Scientist: The target is the daunorubicin resistance ATP-binding protein DrrA1-3-like C-terminal domain-containing protein from Actinomycetes.

Target sequence: MGLIHHPPVLFLDEPTTGIDPAARADMWAEIADLARGGTTVLLTTHYLEEADQLADQVAIVDRGRVVATGTPDTLKSGLRGDAVVVELAPEADPAHAEAVLVRAGAREITGEARIFRARVDDGAQAVPAFLAALEQAGVPVAAITVARPSLDDVYLRHTGRTLVAA

Starting minibinder: SKKEEAINILEAILELLLKALEKGLLIIIIPQGDPEIARRVIKAMQEDQDDFDKAFEEYRKNGKDTKEIVAAFEKVMEKLRNQ

Backbone model:
């Protein structure tokens, strides 16, 4: 449903939840157009990509507390370094892999099953080091990649947990 | 305590808006578990939409004076305190 008027302020509660990707992109474009036209938009979302794409300002809320505020860029720039994502082979023991990664210098490790994400100072140096440590410990690895900081990483830094879709 | 959480969220929203009023997209990210606090805040603001419309129009007309916007936020906070 398109907007007929340009109100000075608009309050949206999870406006793209449950719609397909193409409809979500259209909604994002409409919201951006409203903001460009001078409308102040206050929007809630569980979709950190939505905040990353649209927000001029973000407030991160955890269990009823505001734990961080700022622009997406300012929040992400407060994270030093890179993320490294390690996907284990099916036969790997996740607890053993995690212990190896911690010992090798990984920080703020998160993960489920066979995929771990960790903060490092320099991903280009960390990838070879993690591979060597995991190989030395006999932990089979399916993939290891470097990822740029994201609002998911910001959420983890301030809350100690990942945001899980309902 | 849930009243206090809602008030804290509103205060943070107001602070952010005052920093970036010309073009503020404000995102509240709700952790899994109990999303109802942020939803209550947004719904309470939606119920006062006319007051916010007038407050933002006044801000734009009167040389960027934020007094009416602050007053609209304070009105919502008082309603939530009394619920």
């Amino acid at each position: 449903m398109g907007l007929i008027h340009h109100p000075p302020v608009l309050f949206l509660d999870e406006p793209t939840t449950g719609i397909d990707p193409a409809a979500r992109a259209d909604m994002w474009a409409e919201i951006a157009d409203l903001a460009r036209g001078g409308t102040t938009v206050l929007l809630t979302t569980h979709y950190l990509e939505e905040a990353d794409q649209l927000a001029d300002q973000v407030a991160i809320v955890d269990r009823g507390r505001v734990v961080a505020t700022g622009t997406p860029d300012t929040l992400k720039s407060g994270l030093r370094g890179d993320a490294v994502v390690v996907e284990l082979a099916p036969e790997a023991d996740p607890a053993h892999a995690e212990a190896v990664l911690v010992r090798a210098g990984a920080r703020e490790i998160t993960g489920e099953a066979r995929i771990f994400r960790a903060r490092v100072d320099d991903g280009a140096q960390a990838v070879p080091a993690f591979l060597a440590a995991l190989e030395q410990a006999g932990v089979p690895v399916a993939a290891i990649t470097v990822a740029r900081p994201s609002l998911d990483d910001v959420y983890l830094r301030h809350t100690g947990r990942t945001l899980v879709a309902a | 305590s849930k009243k206090e959480e809602a008030i804290n969220i509103l205060e943070a929203i107001l602070e952010l808006l005052l920093k970036a009023l010309e073009k503020g997209l404000l995102i509240i990210i709700i952790p899994q578990g109990d999303p109802e606090i942020a939803r209550r805040v947004i719904k309470a603001m939606q119920e006062d939409q006319d007051d916010f419309d007038k407050a933002f129009e006044e801000y734009r007309k009167n040389g960027k004076d934020t007094k009416e916007i602050v007053a609209a936020f304070e009105k919502v906070m008082e309603k939530l305190r009394n619920q």

Colleague: Every structure and verdict here is a model's prediction about the interface, with nothing measured at the bench.

Scientist: How does L16Y/F56Y fare? The binder's L16, in helix 1, touches target Q57, A59 and T69; its F56, in helix 2, touches target P8, V9 and T40.

Colleague: The calculation strongly disfavors it, and no reliable binding arrangement emerges. One or both tyrosines may be too bulky or polar. The starting design remains the incumbent.

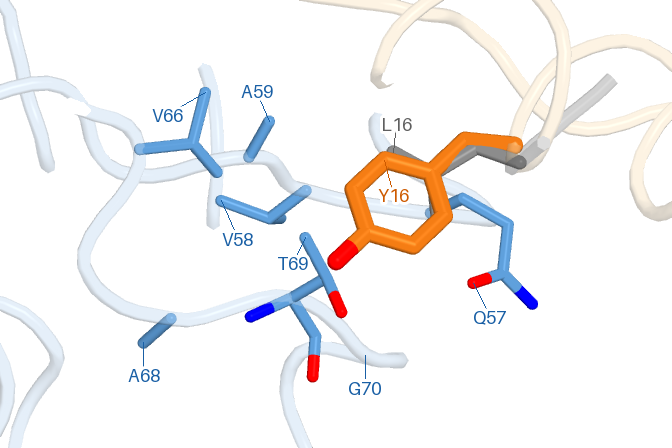
L16Y overlaid on the earlier pose near target Q57, A59 and T69, with the old side chain gray, the new one orange and target residues blue. Here and below, any dashes link polar atoms that lie close in one sampled model; the text follows the consensus of the predictions, so the two can differ.

Scientist: And I27T/E57Q? Strand residue I27 contacts target L43, A51 and A55 and pairs its backbone with Q57 and A59. Binder E57 rests on target P8.

Colleague: It is disfavored. The glutamine still reaches P8, but threonine keeps only the backbone bond to target Q57, perhaps being too polar for that hydrophobic patch.

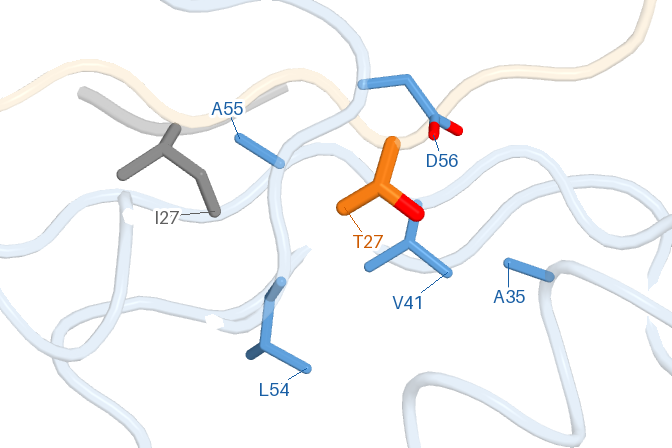
I27T near target V41, L54 and A55, with the old binder overlaid on the new pose.

Scientist: What about D53S, where helix 2 meets target P8?

Colleague: The calculation disfavors it. Serine maintains the contact, but binder E57 loses P8 and binder I30 loses target H46. The cause is unclear.

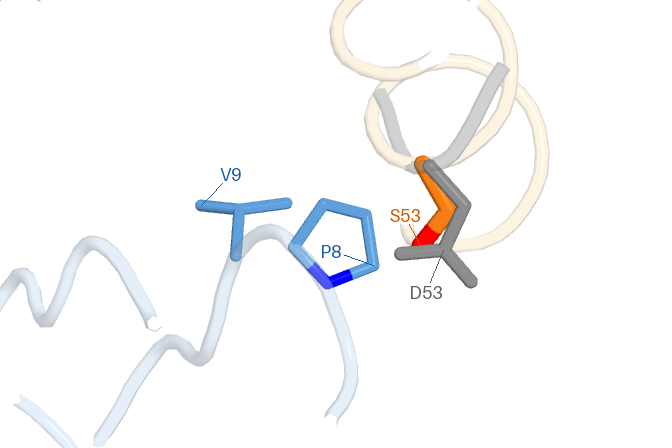
D53S beside target P8 and V9.

Scientist: Take L17N/G24F. Binder L17 grazes target T40, and loop residue G24 makes a backbone bond to target V41.

Colleague: This mutant is disfavored. Phenylalanine retains the bond and reaches target D56 and Q57, while asparagine has no lasting contact. Losing glycine's flexibility or leucine's support of the helix could outweigh that gain.

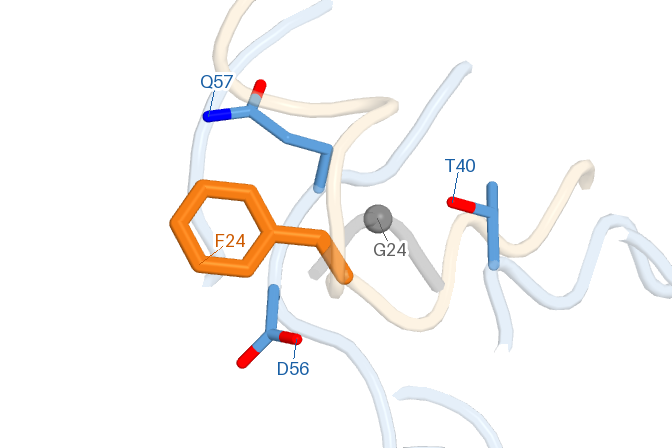
G24F with target T40, D56 and Q57.

Scientist: Q32M changes the end of the strand, which touches target V164. What happens?

Colleague: It is favored by the calculation and becomes the incumbent. M32 lies against target Y155 and L163, plausibly better partners for a nonpolar chain, and forms backbone bonds with V61 and R63. The strand appears to slide by one residue, so binder I28 inherits I27's partners.

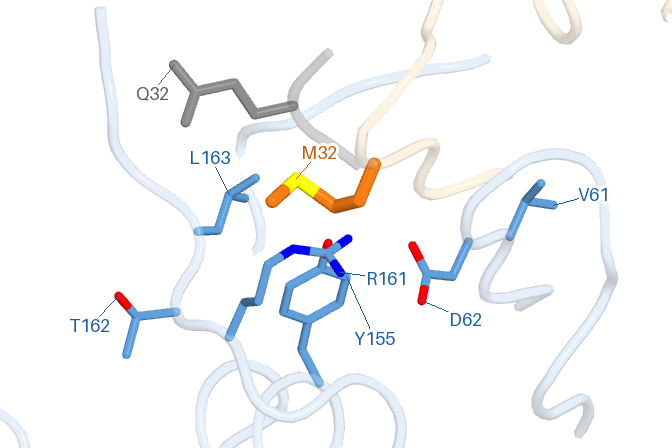
Q32M near target V61, Y155 and L163, with the old binder overlaid on the new pose.

Scientist: Then what of I28L? That isoleucine now contacts target W28, L43, A51 and A55, with backbone bonds to Q57 and A59.

Colleague: The calculation disfavors it. Leucine loses those contacts and instead bonds to the backbone of target L43. Isoleucine's beta branch, a fork next to the backbone that suits strands, may help hold the alignment.

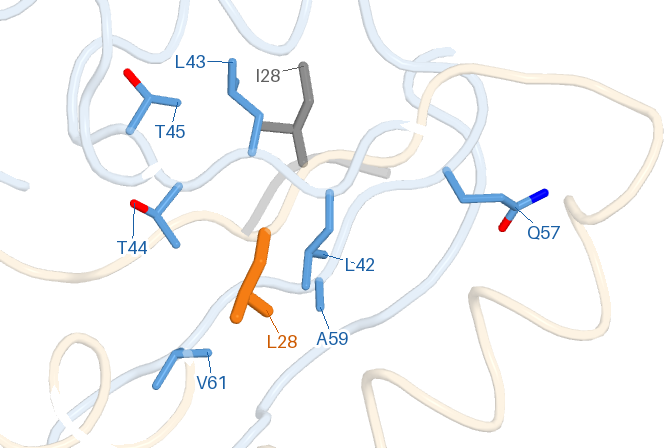
I28L among target L43, Q57 and A59.

Scientist: And I42M, in helix 2, against target F11, L12, D13, L42 and T44?

Colleague: The calculation is essentially indifferent, so the incumbent stands. Methionine keeps all but D13, suggesting that another sizable hydrophobic chain serves about equally.

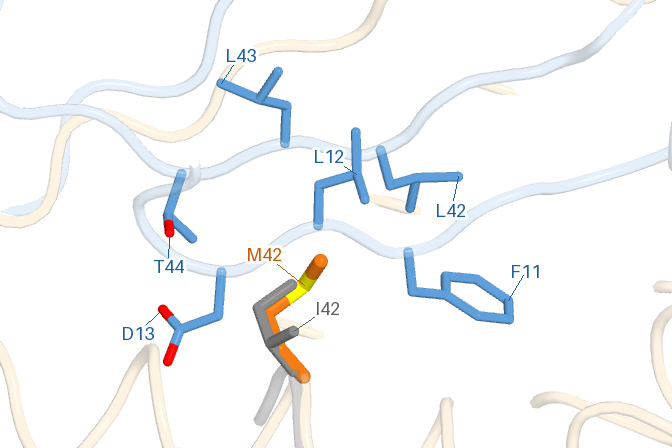
I42M facing target F11, L12, L42 and T44.

Scientist: How about E5N, where helix 1 touches target G64?

Colleague: That is disfavored. Asparagine touches G64 too, so the contacts offer no explanation, though it is generally a poorer helix former.

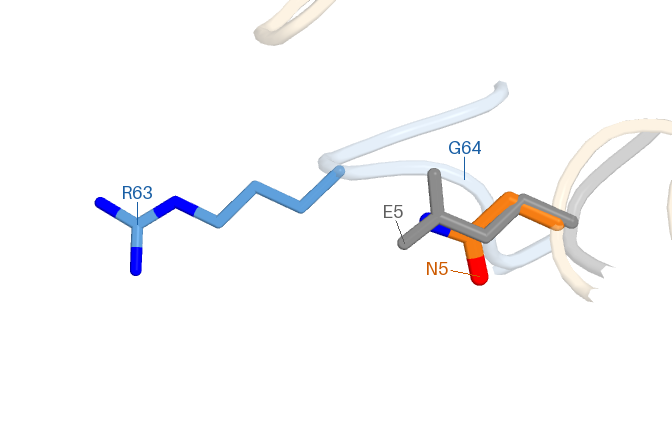
E5N near target R63 and G64.

Scientist: In the same helix, A12 sits against target V66. What does A12Y do?

Colleague: The calculation disfavors it. Tyrosine adds target T69, but binder L26 loses target L43 and binder M32 loses target L163. The ring may nudge the binder out of place.

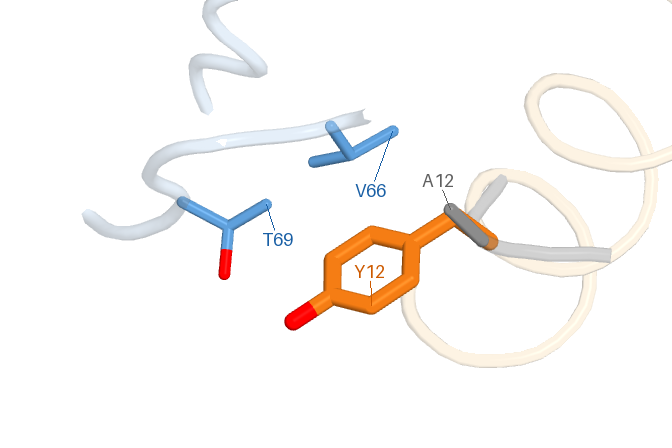
A12Y beside target V66 and T69.

Scientist: Consider R39N/I42T in helix 2. R39 forms a salt bridge with target D13, and I42 covers the target patch around F11 and L42.

Colleague: The pair is disfavored. N39 hydrogen-bonds to D13, the only contact T42 retains. Weaker charge pairing and lost hydrophobic coverage could both contribute.

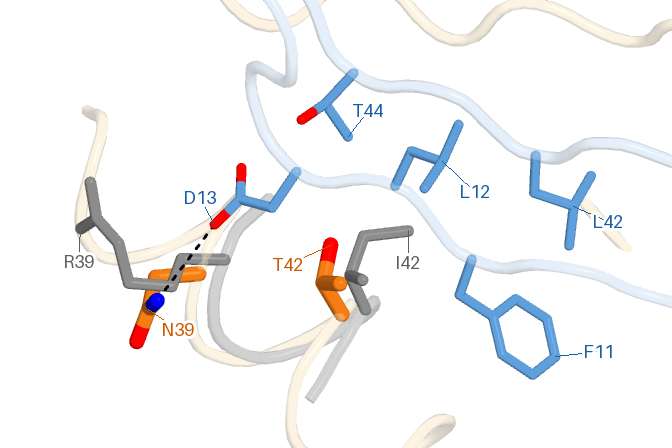
I42T and R39N with target F11, D13 and L42.

Scientist: What about I30T/M45L? Strand residue I30 contacts target L48, V58 and I60 and pairs with A59 and V61. M45, in helix 2, touches target F11 and L42.

Colleague: The calculation favors this mutant, making it the incumbent. T30 keeps target L48 and the pairing, and adds a hydrogen bond to A59's backbone; binder L45 keeps only F11. Threonine's hydroxyl may anchor the strand, but either mutation could be responsible.

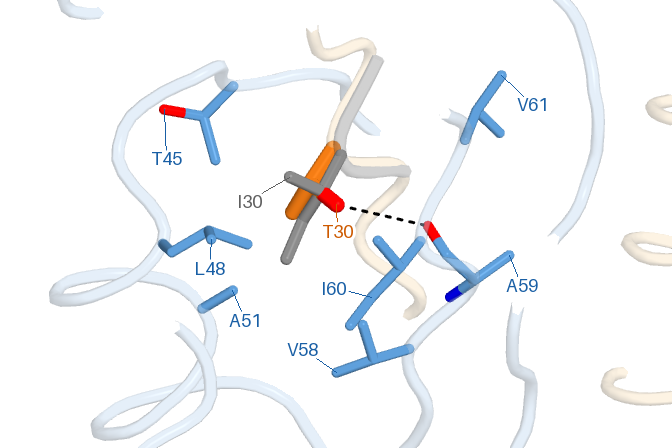
I30T near target L48, A59 and V61.

Scientist: Next is L26D/P31E/I37R/K43F. On the strand, L26 contacts target V41, L43, L54 and A55, and P31 touches target T44. Binder I37 meets target G64, while binder K43 has no regular partner.

Colleague: It is disfavored, and the binder shifts position. D26 trades those side-chain contacts for target A35. E31 reaches target H46, L48, Y155 and L163, R37 adds target R63, and F43 stays unengaged. Charge in leucine's hydrophobic site is one plausible culprit.

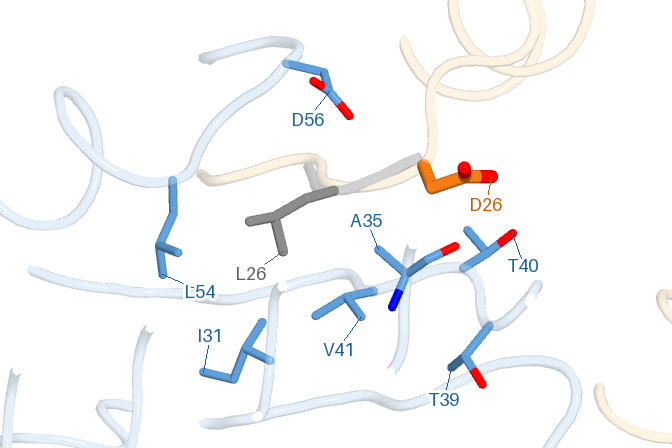
L26D among target A35, V41, L54 and D56.

Scientist: And I27V/T30I? Binder I27 now touches target L42 and pairs with V41 and L43, while T30 has its extra bond to target A59.

Colleague: The calculation disfavors it. V27 switches to pairing with target Q57 and A59, and I30 merely touches target V61. The strand seems to slip back toward its original alignment.

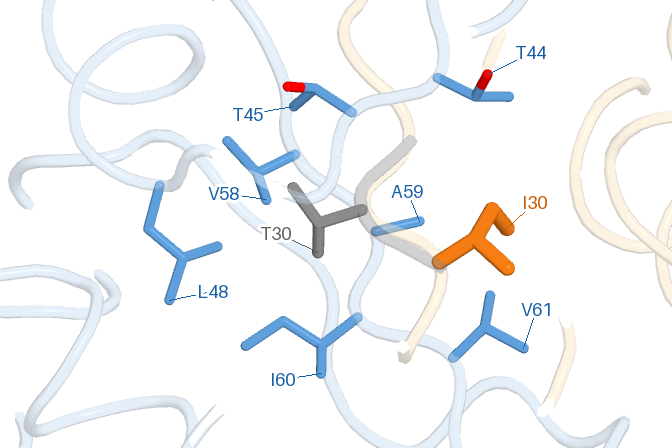
T30I with target L48, A59 and V61.

Scientist: How does I28V compare, at the strand position facing target W28, L43, A51 and A55?

Colleague: It comes out about level, leaving the incumbent in place. Valine loses W28 but preserves the rest, backbone bonds included. Given leucine's result, beta branching seems to matter more than size.

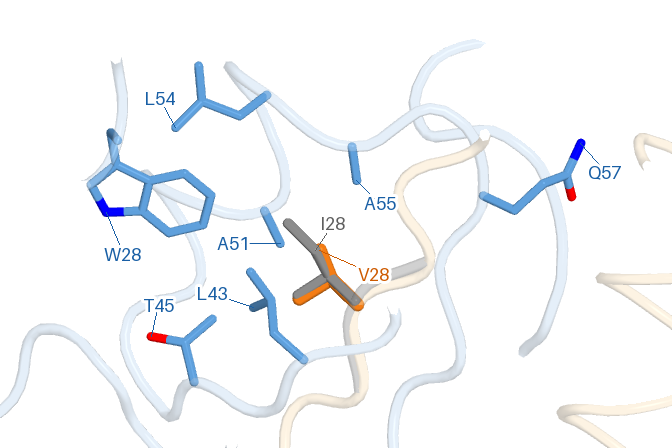
I28V near target W28, L43, A51 and A55.

Scientist: Take E5Q/L26F/I29Q/I42P. Binder E5 now has a salt bridge to target R65, and L26 pairs with target D56 and Q57. I29 touches target T44 and pairs with L43 and T45, and I42 covers the patch at target F11.

Colleague: This is heavily disfavored by the calculation. The salt bridge and both pairings disappear, although F26 bonds to target V41. P42 keeps only target D13 and T44. Proline probably distorts helix 2, but the blame cannot be apportioned.

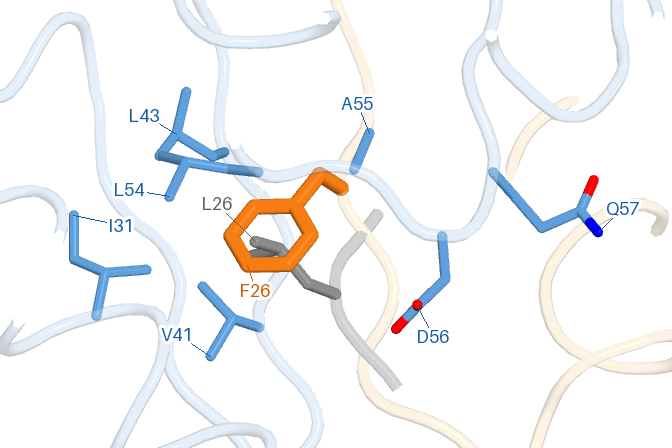
L26F among target V41, L43, L54 and A55.

Scientist: What about L21A/L25E/L26I/I42M? Binder L21 has no persistent contact, and L25 touches target D56 and pairs with V41. L26 sits against target V41, L43, L54 and A55, and I42 against target F11, D13, L42 and T44.

Colleague: The calculation favors it, and it takes over as incumbent. I26 contacts target I31, A35, L54 and A55, and M42 adds target L12. E25 keeps its pairing despite sitting near the like-charged D56. A21 stays unengaged, but binder A20 and K23 gain backbone bonds to target T40. Since I42M alone was neutral earlier, the others may matter more, perhaps through I26's beta branch.

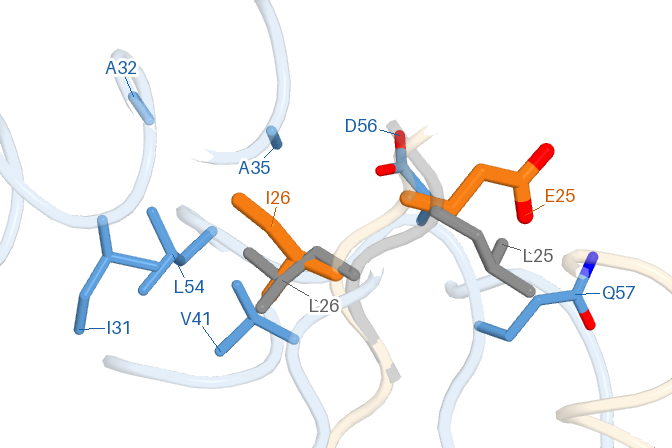
L26I and L25E near target I31, A35, L54 and D56.

Scientist: And I28N/Q46A? Binder I28 contacts target L43, A51, L54 and A55. Q46, in helix 2, rests on target F11 and hydrogen-bonds to its backbone.

Colleague: It is disfavored. N28 keeps its backbone pairing but loses L54 and A55, and A46 only brushes F11. A polar group in a hydrophobic site and the missing hydrogen bond may both cost something.

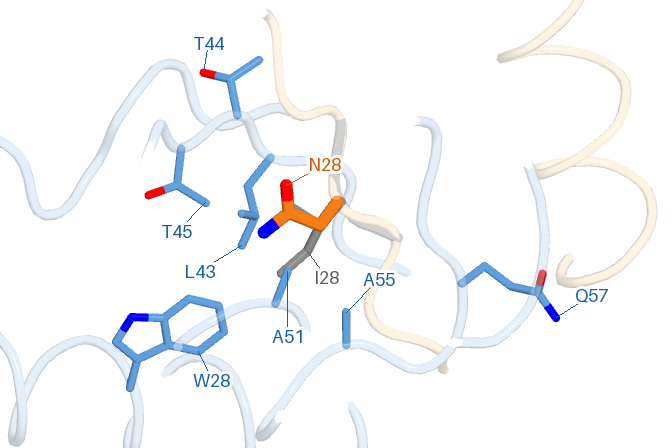
I28N with target L43, A51 and A55.

Scientist: Which design is best overall?

Colleague: The one carrying L21A/L25E/L26I/I30T/Q32M/I42M/M45L. The calculation favors it far above the start and predicts its interface confidently.

Its sequence: SKKEEAINILEAILELLLKAAEKGEIIIITPMGDPEIARRVMKALQEDQDDFDKAFEEYRKNGKDTKEIVAAFEKVMEKLRNQ

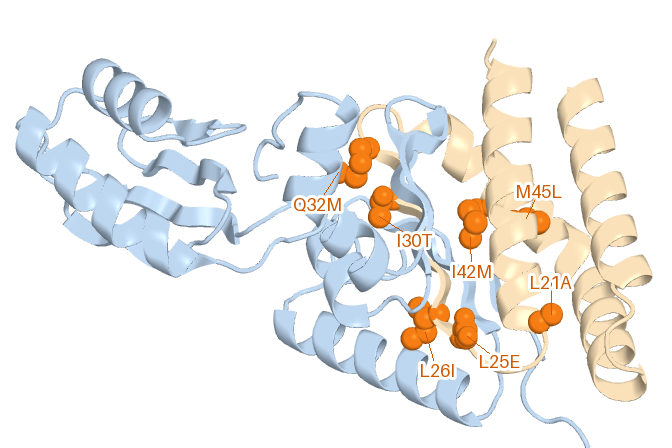
The final complex, target pale blue and binder pale orange, with side chains that differ from the start as orange spheres.

Scientist: So what does this target want from a binder?

Colleague: The predictions favor a strand, binder positions 25 to 32, pairing with target V41 to T45 on one side and D56 to R63 on the other. They prefer isoleucine or valine at 28 and methionine at 32, toward target Y155. Isoleucines at 26, 27 and 29 and threonine at 30 also belong to the preferred design, though none was isolated.

On helix 2, they favor isoleucine or methionine at 42, with hydrophobic 45 and hydrogen-bonding Q46 at target F11, and D53 and F56 at target P8. On helix 1, they prefer glutamate at 5 and a small residue at 12.

They argue against leucine at 28 and tyrosine at 12. Less certainly, since these came in combinations, they discourage polar residues at 26 to 29, threonine or proline at 42, and tyrosines at 16 and 56.